# Substitutions in a minibinder against a PilZ domain

The target was a bacterial PilZ domain-containing protein.

Target sequence: MITSTKERRAFQRMIINAPVTVFQQQQVLEGVCRDLSANGMGIAVAEHQLDVSQPIRVSLATNNNLLPPFEALARIIRVLEEEDGLLLAIEFQSQA

Starting binder sequence: SLKEQAEKIAKEYRELAKEVIEEEGFPKEVYNSKDFYYREENGRLVAEIDVDFNEKSEKYKRLALLFAIIHFQMKNKIEELQKQ

All structures and effects on binding described here were computed, not measured.

## 1. Positions 48, 62 and 64

In the Glu48Pro, Arg62Thr and Ala64Leu variant, predicted binding was far weaker than in the starting design, which remained the baseline. In the binder's second helix, Arg62 had hydrogen-bonded to the backbone of target Thr62 and Asn63, while Ala64 lay against target Met14. The variant could not be placed reliably. Shortening residue 62, crowding at 64 or disturbing the second strand with proline could each have contributed.

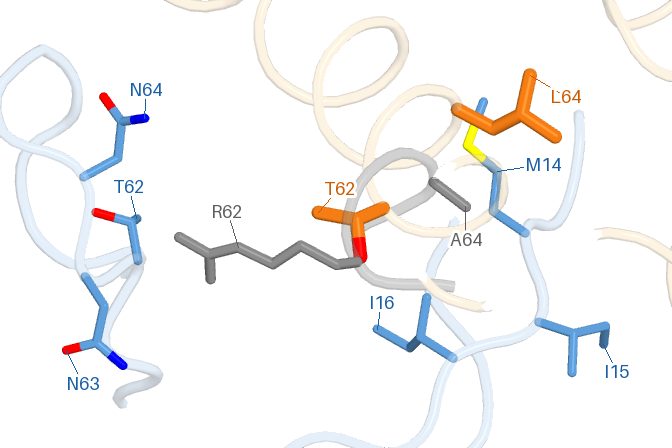
Arg62Thr and Ala64Leu overlaid on the earlier pose near target Met14, Thr62 and Asn63, with old side chains gray, new ones orange and target residues blue. In every panel, a dashed line is a polar contact in that particular model; a bond that most other predictions lack is treated as absent in the text.

## 2. Position 72

With Phe72Tyr included, the binder was predicted to track the baseline closely, and the substitution was not kept. Both rings reached from the second helix to target Phe70 and Phe92, and tyrosine also met target Ala72. This aromatic patch apparently tolerated the added hydroxyl.

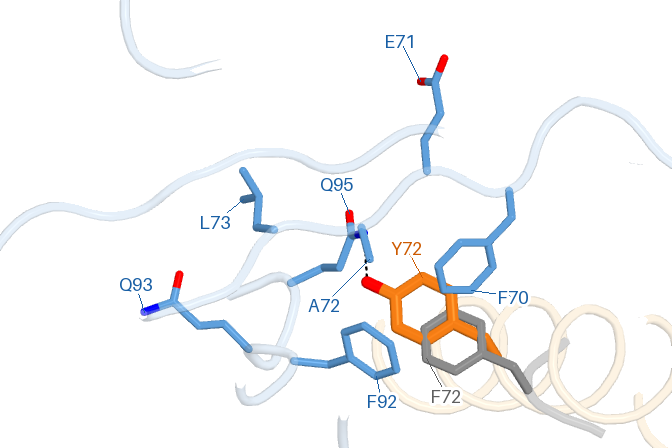
Phe72Tyr beside target Phe70, Ala72 and Phe92.

## 3. Position 64

Ala64Ser appeared to improve predicted binding and was carried forward. Residue 64 lost steady contact with target Met14, but the binder shifted, bringing its Leu65 to target Leu36, its Ala68 to target Ser37 and its Lys75 into a hydrogen bond with target Asn39. The benefit probably came from this repositioning.

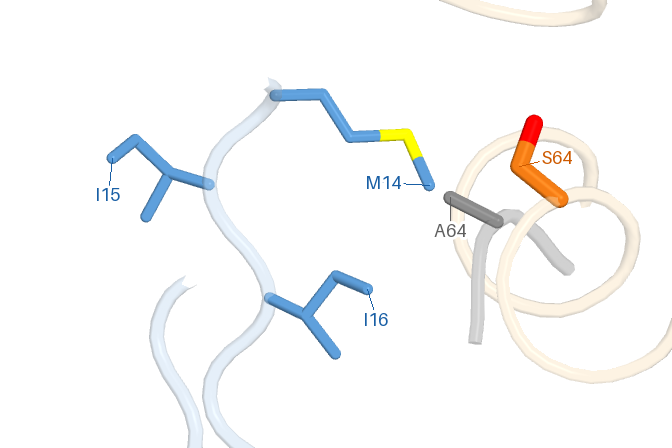
Ala64Ser near target Met14, Ile15 and Ile16.

## 4. Positions 8, 19 and 65

In the Lys8Glu, Glu19Arg and Leu65Met variant, modelled binding was stronger, making it the new baseline. In the first helix, Arg19 settled against target Leu66, which glutamate had only grazed, while position 8 made no lasting contact. Flexible Met65, in the second helix, kept target Ile16 and Leu60 but released Leu36. Binder His71 and Lys75 also gained target Phe11. No single substitution could be credited.

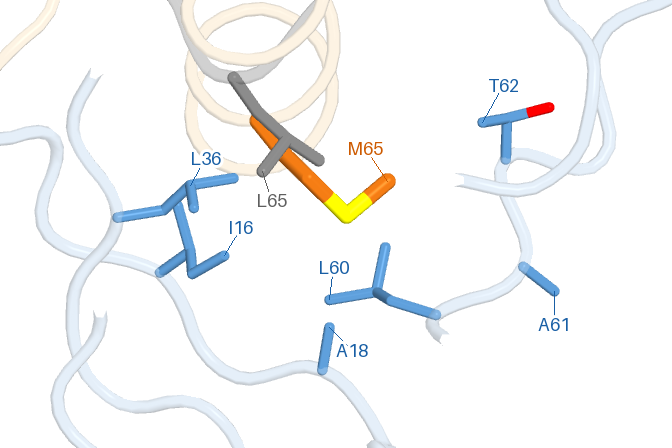
Leu65Met among target Ile16, Leu36 and Leu60.

## 5. Positions 51, 61 and 65

With Val51Met, Lys61Ile and Met65Ile, the binder was predicted to fall far below the baseline. Loop residue 51 traded a backbone hydrogen bond to target Gln12 and contact with target Met14 for target Phe11. Ile65 met target Leu36 instead of Leu60, and residue 61 stayed marginal. The pose moved, perhaps because the longer loop side chain or branched Ile65 fitted poorly.

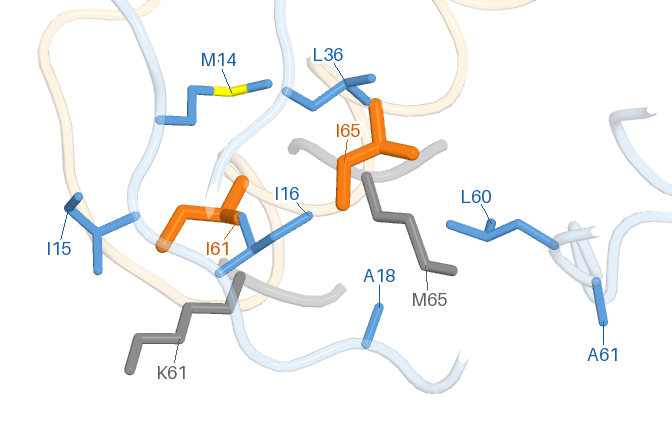
Met65Ile and Lys61Ile near target Ile15, Ile16, Leu36 and Leu60.

## 6. Positions 51, 68 and 71

Val51Trp, Ala68Val and His71Tyr together appeared to impair predicted binding. Trp51 lost its hold on target Gln12 and Met14. In the second helix, Val68 kept only target Leu36, and Tyr71 only target Ala38. The added bulk plausibly caused the accompanying shift in pose, which a new salt bridge from binder Glu55 to target Arg9 did not offset.

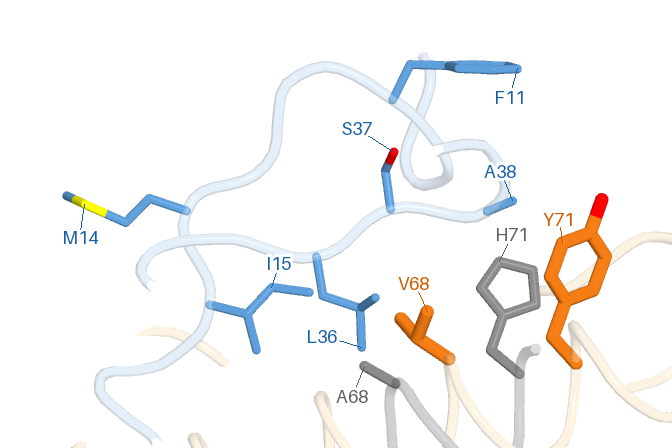
Ala68Val and His71Tyr beside target Phe11, Leu36 and Ala38.

## 7. Positions 61 and 75

In the Lys61Gly and Lys75Gln variant, computed binding was weaker than in the baseline. Lysine's long chain at 75 had rested against target Phe11 and Ala38, whereas glutamine merely brushed the latter. Position 61 remained peripheral, although glycine may have destabilized the second helix.

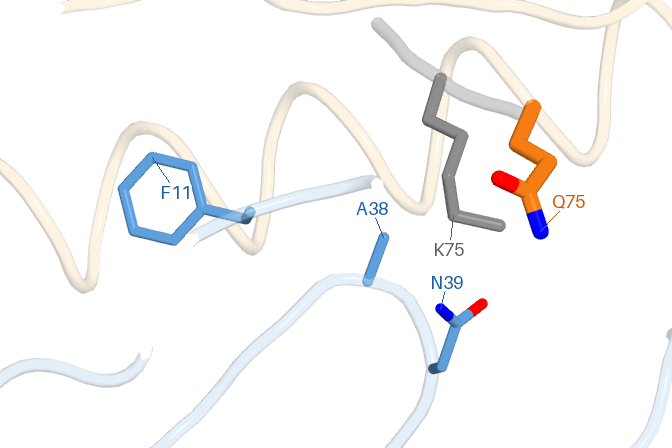
Lys75Gln near target Phe11, Ala38 and Asn39.

## 8. Positions 49, 65 and 68

Carrying Ile49Gln, Met65Leu and Ala68Ile, the binder was expected to underperform the baseline by a wide margin. Polar Gln49, in the second strand, lost the hydrophobic contact with target Met14, and Leu65 missed target Leu60. Ile68 kept alanine's partners, but its bulk may help explain why nearby binder His71 left target Phe11 and Ala38.

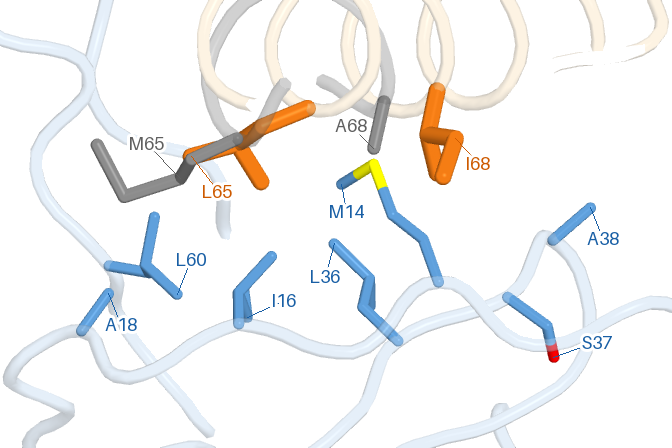
Met65Leu and Ala68Ile among target Met14, Ile16, Leu36 and Leu60.

## 9. Positions 54 and 65

Asn54Glu with Met65Glu appeared to weaken modelled binding. Loop residue 54 had no stable partner before or after. Glu65 left target Leu60 and hydrogen-bonded to the backbone of target Ile15 and Ile16, while the binder shifted and its Val51 disengaged. Despite new polar contacts, a charge probably suited this hydrophobic site poorly.

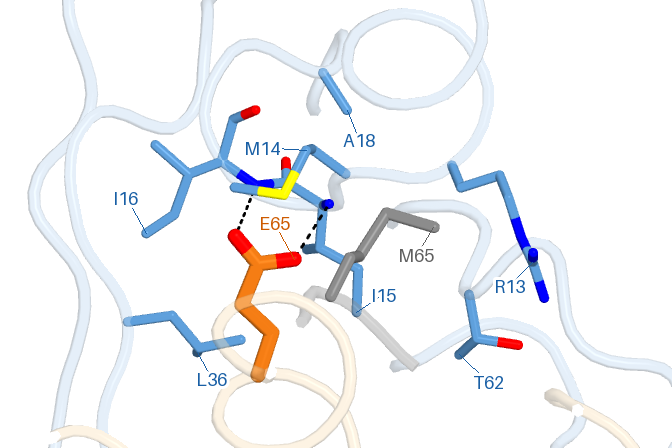
Met65Glu beside target Met14, Ile15 and Ile16.

## 10. Positions 49 and 72

In the Ile49Met and Phe72Tyr variant, predicted binding was stronger, and both substitutions entered the baseline. Met49 still lay against target Met14, and Tyr72 retained target Ala38, Phe70 and Phe92 while losing target Ala72. These contacts did not explain the gain. Tyrosine alone had been neutral in variant 2, which pointed toward Met49, although the background had since changed.

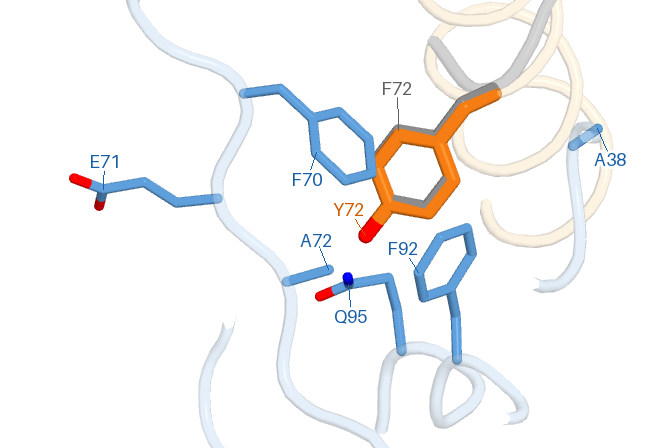
Phe72Tyr among target Ala38, Phe70 and Phe92.

## 11. Positions 39 and 71

With Arg39Met and His71Trp included, the binder was predicted to do far worse than the baseline. Met39, in the first strand, removed a positive charge near target Arg9, but also the contact with it. Trp71 kept histidine's partners and added target Glu7, yet binder Val46, Val51 and Ala68 lost their links to target Phe11, Gln12 and Leu36, respectively. The larger ring may have disturbed the surrounding fit.

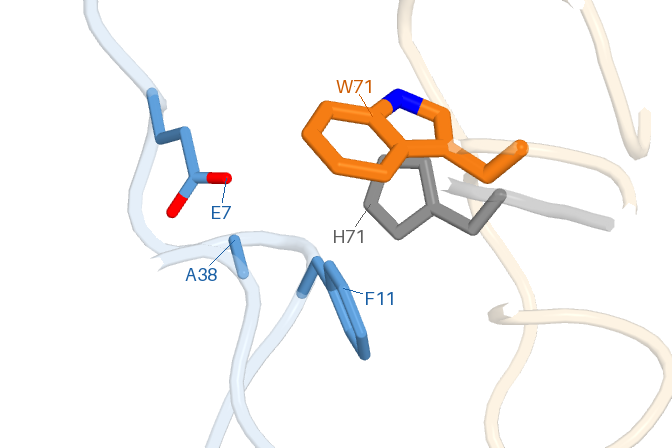
His71Trp near target Glu7, Phe11 and Ala38.

## 12. Positions 51 and 83

Val51Lys and Lys83Val appeared to impair computed binding severely. Lys51 let go of target Gln12 and Met14, and Val83, at the end of the second helix, could not replace lysine's hydrogen bond to the backbone of target Gln95. Losing both attachments may explain why the pose shifted and binder Met49 and His71 lost contacts too.

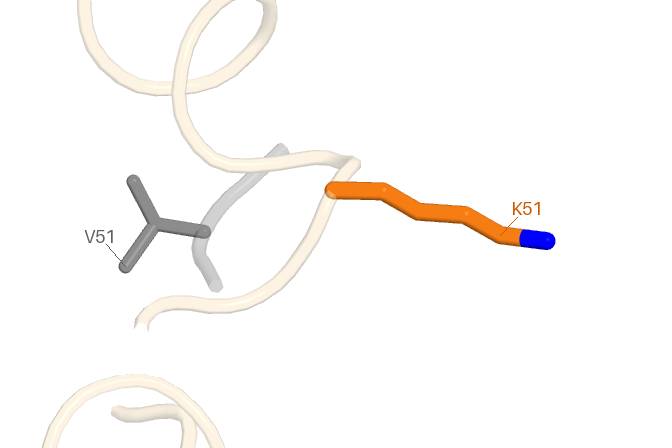
Val51Lys with the old binder laid onto the new pose, and no target residue near enough to draw.

## 13. Positions 23 and 49

In the Glu23Lys and Met49Val variant, predicted binding fell below the baseline. Glu23, in the first helix, had hydrogen-bonded to the side chain and backbone of target Asn65, whereas lysine kept only a contact with target Leu66. Val49 lost target Met14, presumably for lack of reach. Either loss could have mattered.

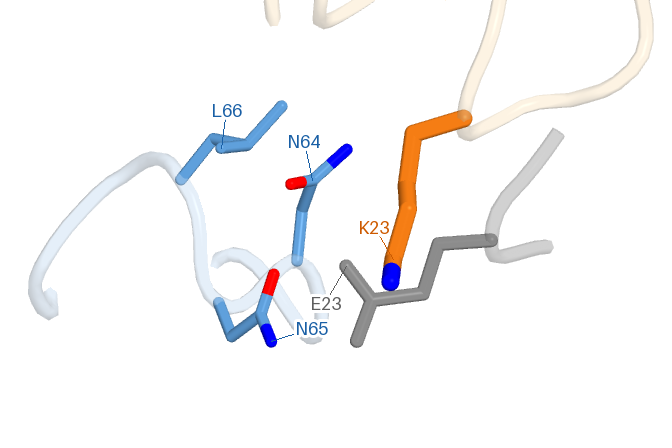
Glu23Lys beside target Asn64, Asn65 and Leu66.

## 14. Positions 16, 24 and 48

With Leu16Val, Glu24Asp and Glu48Gln, the binder was expected to underperform the baseline. In the first helix, Asp24 preserved the hydrogen bond to target Asn64 despite being shorter. Binder residues 16 and 48 only skimmed the target before and after, so the contacts offered no clear explanation.

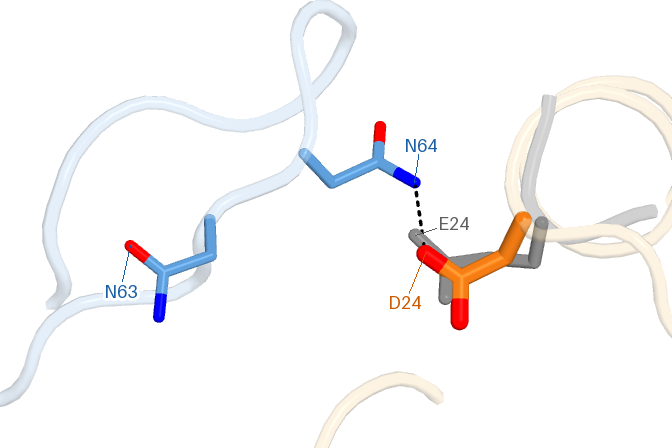
Glu24Asp near target Asn63 and Asn64.

## 15. Position 72

Tyr72Val appeared to leave predicted binding essentially unchanged, and tyrosine was retained. Valine lost target Phe92 but kept target Ala38 and Phe70, while binder Ala68 gained target Met14. A smaller hydrophobic side chain seemed sufficient here.

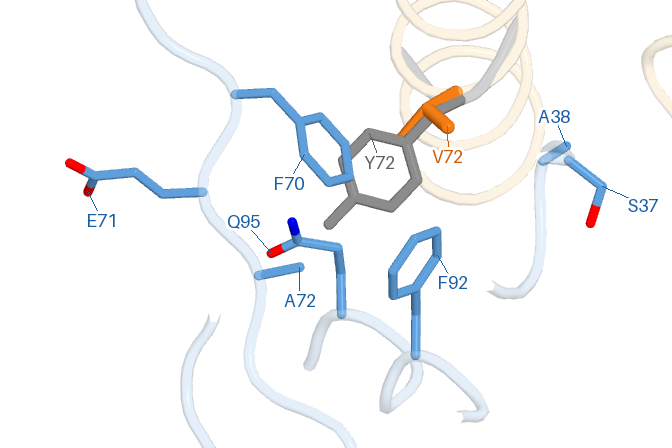
Tyr72Val beside target Ala38, Phe70 and Phe92.

## 16. Positions 19, 24 and 41

In the Arg19Gly, Glu24Gln and Glu41Phe variant, modelled binding was weaker than in the baseline. Gly19 scarcely reached target Leu66, Gln24 lost the hydrogen bond to target Asn64, and Phe41, in the first strand, gave up a salt bridge with target Arg9. Each removed an interaction, so their costs could not be separated.

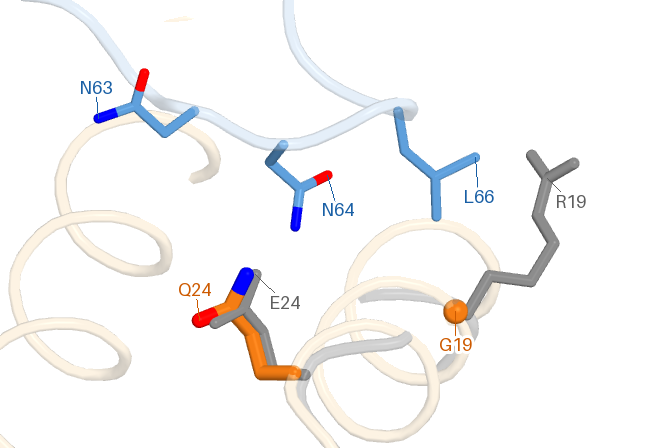
Glu24Gln and Arg19Gly near target Asn63, Asn64 and Leu66.

## 17. Positions 71, 72 and 75

With His71Asn, Tyr72Leu and Lys75Asp, the binder was predicted to fall far short of the baseline. The pose changed, and residues 71 and 75 largely withdrew from target Phe11 and Ala38. Leu72 lost target Phe92 but gained target Phe11 and Leu36. Since position 72 had tolerated valine, the short polar replacements at 71 and 75 were the likelier cause.

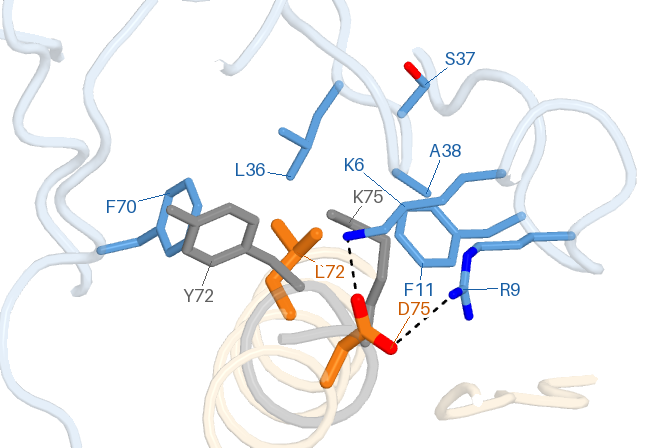
Tyr72Leu and Lys75Asp near target Arg9, Phe11, Ala38 and Phe70.

## What the predictions favored

The best design was variant 10, which carried Lys8Glu, Glu19Arg, Ile49Met, Ala64Ser, Leu65Met and Phe72Tyr. Its interface was confidently modelled, and its predicted binding was far better than that of the starting design.

Final sequence: SLKEQAEEIAKEYRELAKRVIEEEGFPKEVYNSKDFYYREENGRLVAEMDVDFNEKSEKYKRLSMLFAIIHYQMKNKIEELQKQ

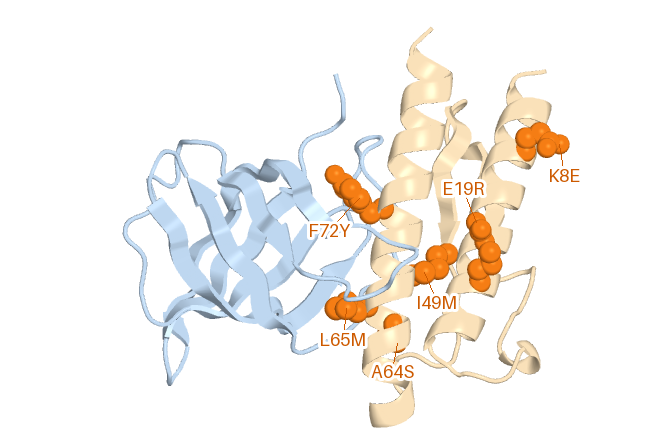
The final complex, with the target pale blue, the binder pale orange and the substituted side chains as orange spheres.

The predictions favored a second helix that covered the target's hydrophobic surface: flexible Met65 against target Ile16 and Leu60, small residues at 64 and 68, and His71 and the long Lys75 against target Phe11 and Ala38. Binder position 72 accepted phenylalanine, tyrosine or valine. Alongside, hydrophobic binder Met49 and Val51 held target Met14, with the Val51 backbone bonded to target Gln12.

Around this core, the favored binder placed Arg19 against target Leu66, hydrogen-bonded through Glu23, Glu24 and Arg62 to the target loop from Thr62 to Asn65, and paired Glu41 with target Arg9 and Lys83 with target Gln95.

The predictions disfavored variants with extra bulk at binder positions 51, 68 or 71, a charge at 51 or 65, a short or polar residue at 49, or a shortened side chain at 75. Because those substitutions came in combinations, each individual preference remained an inference.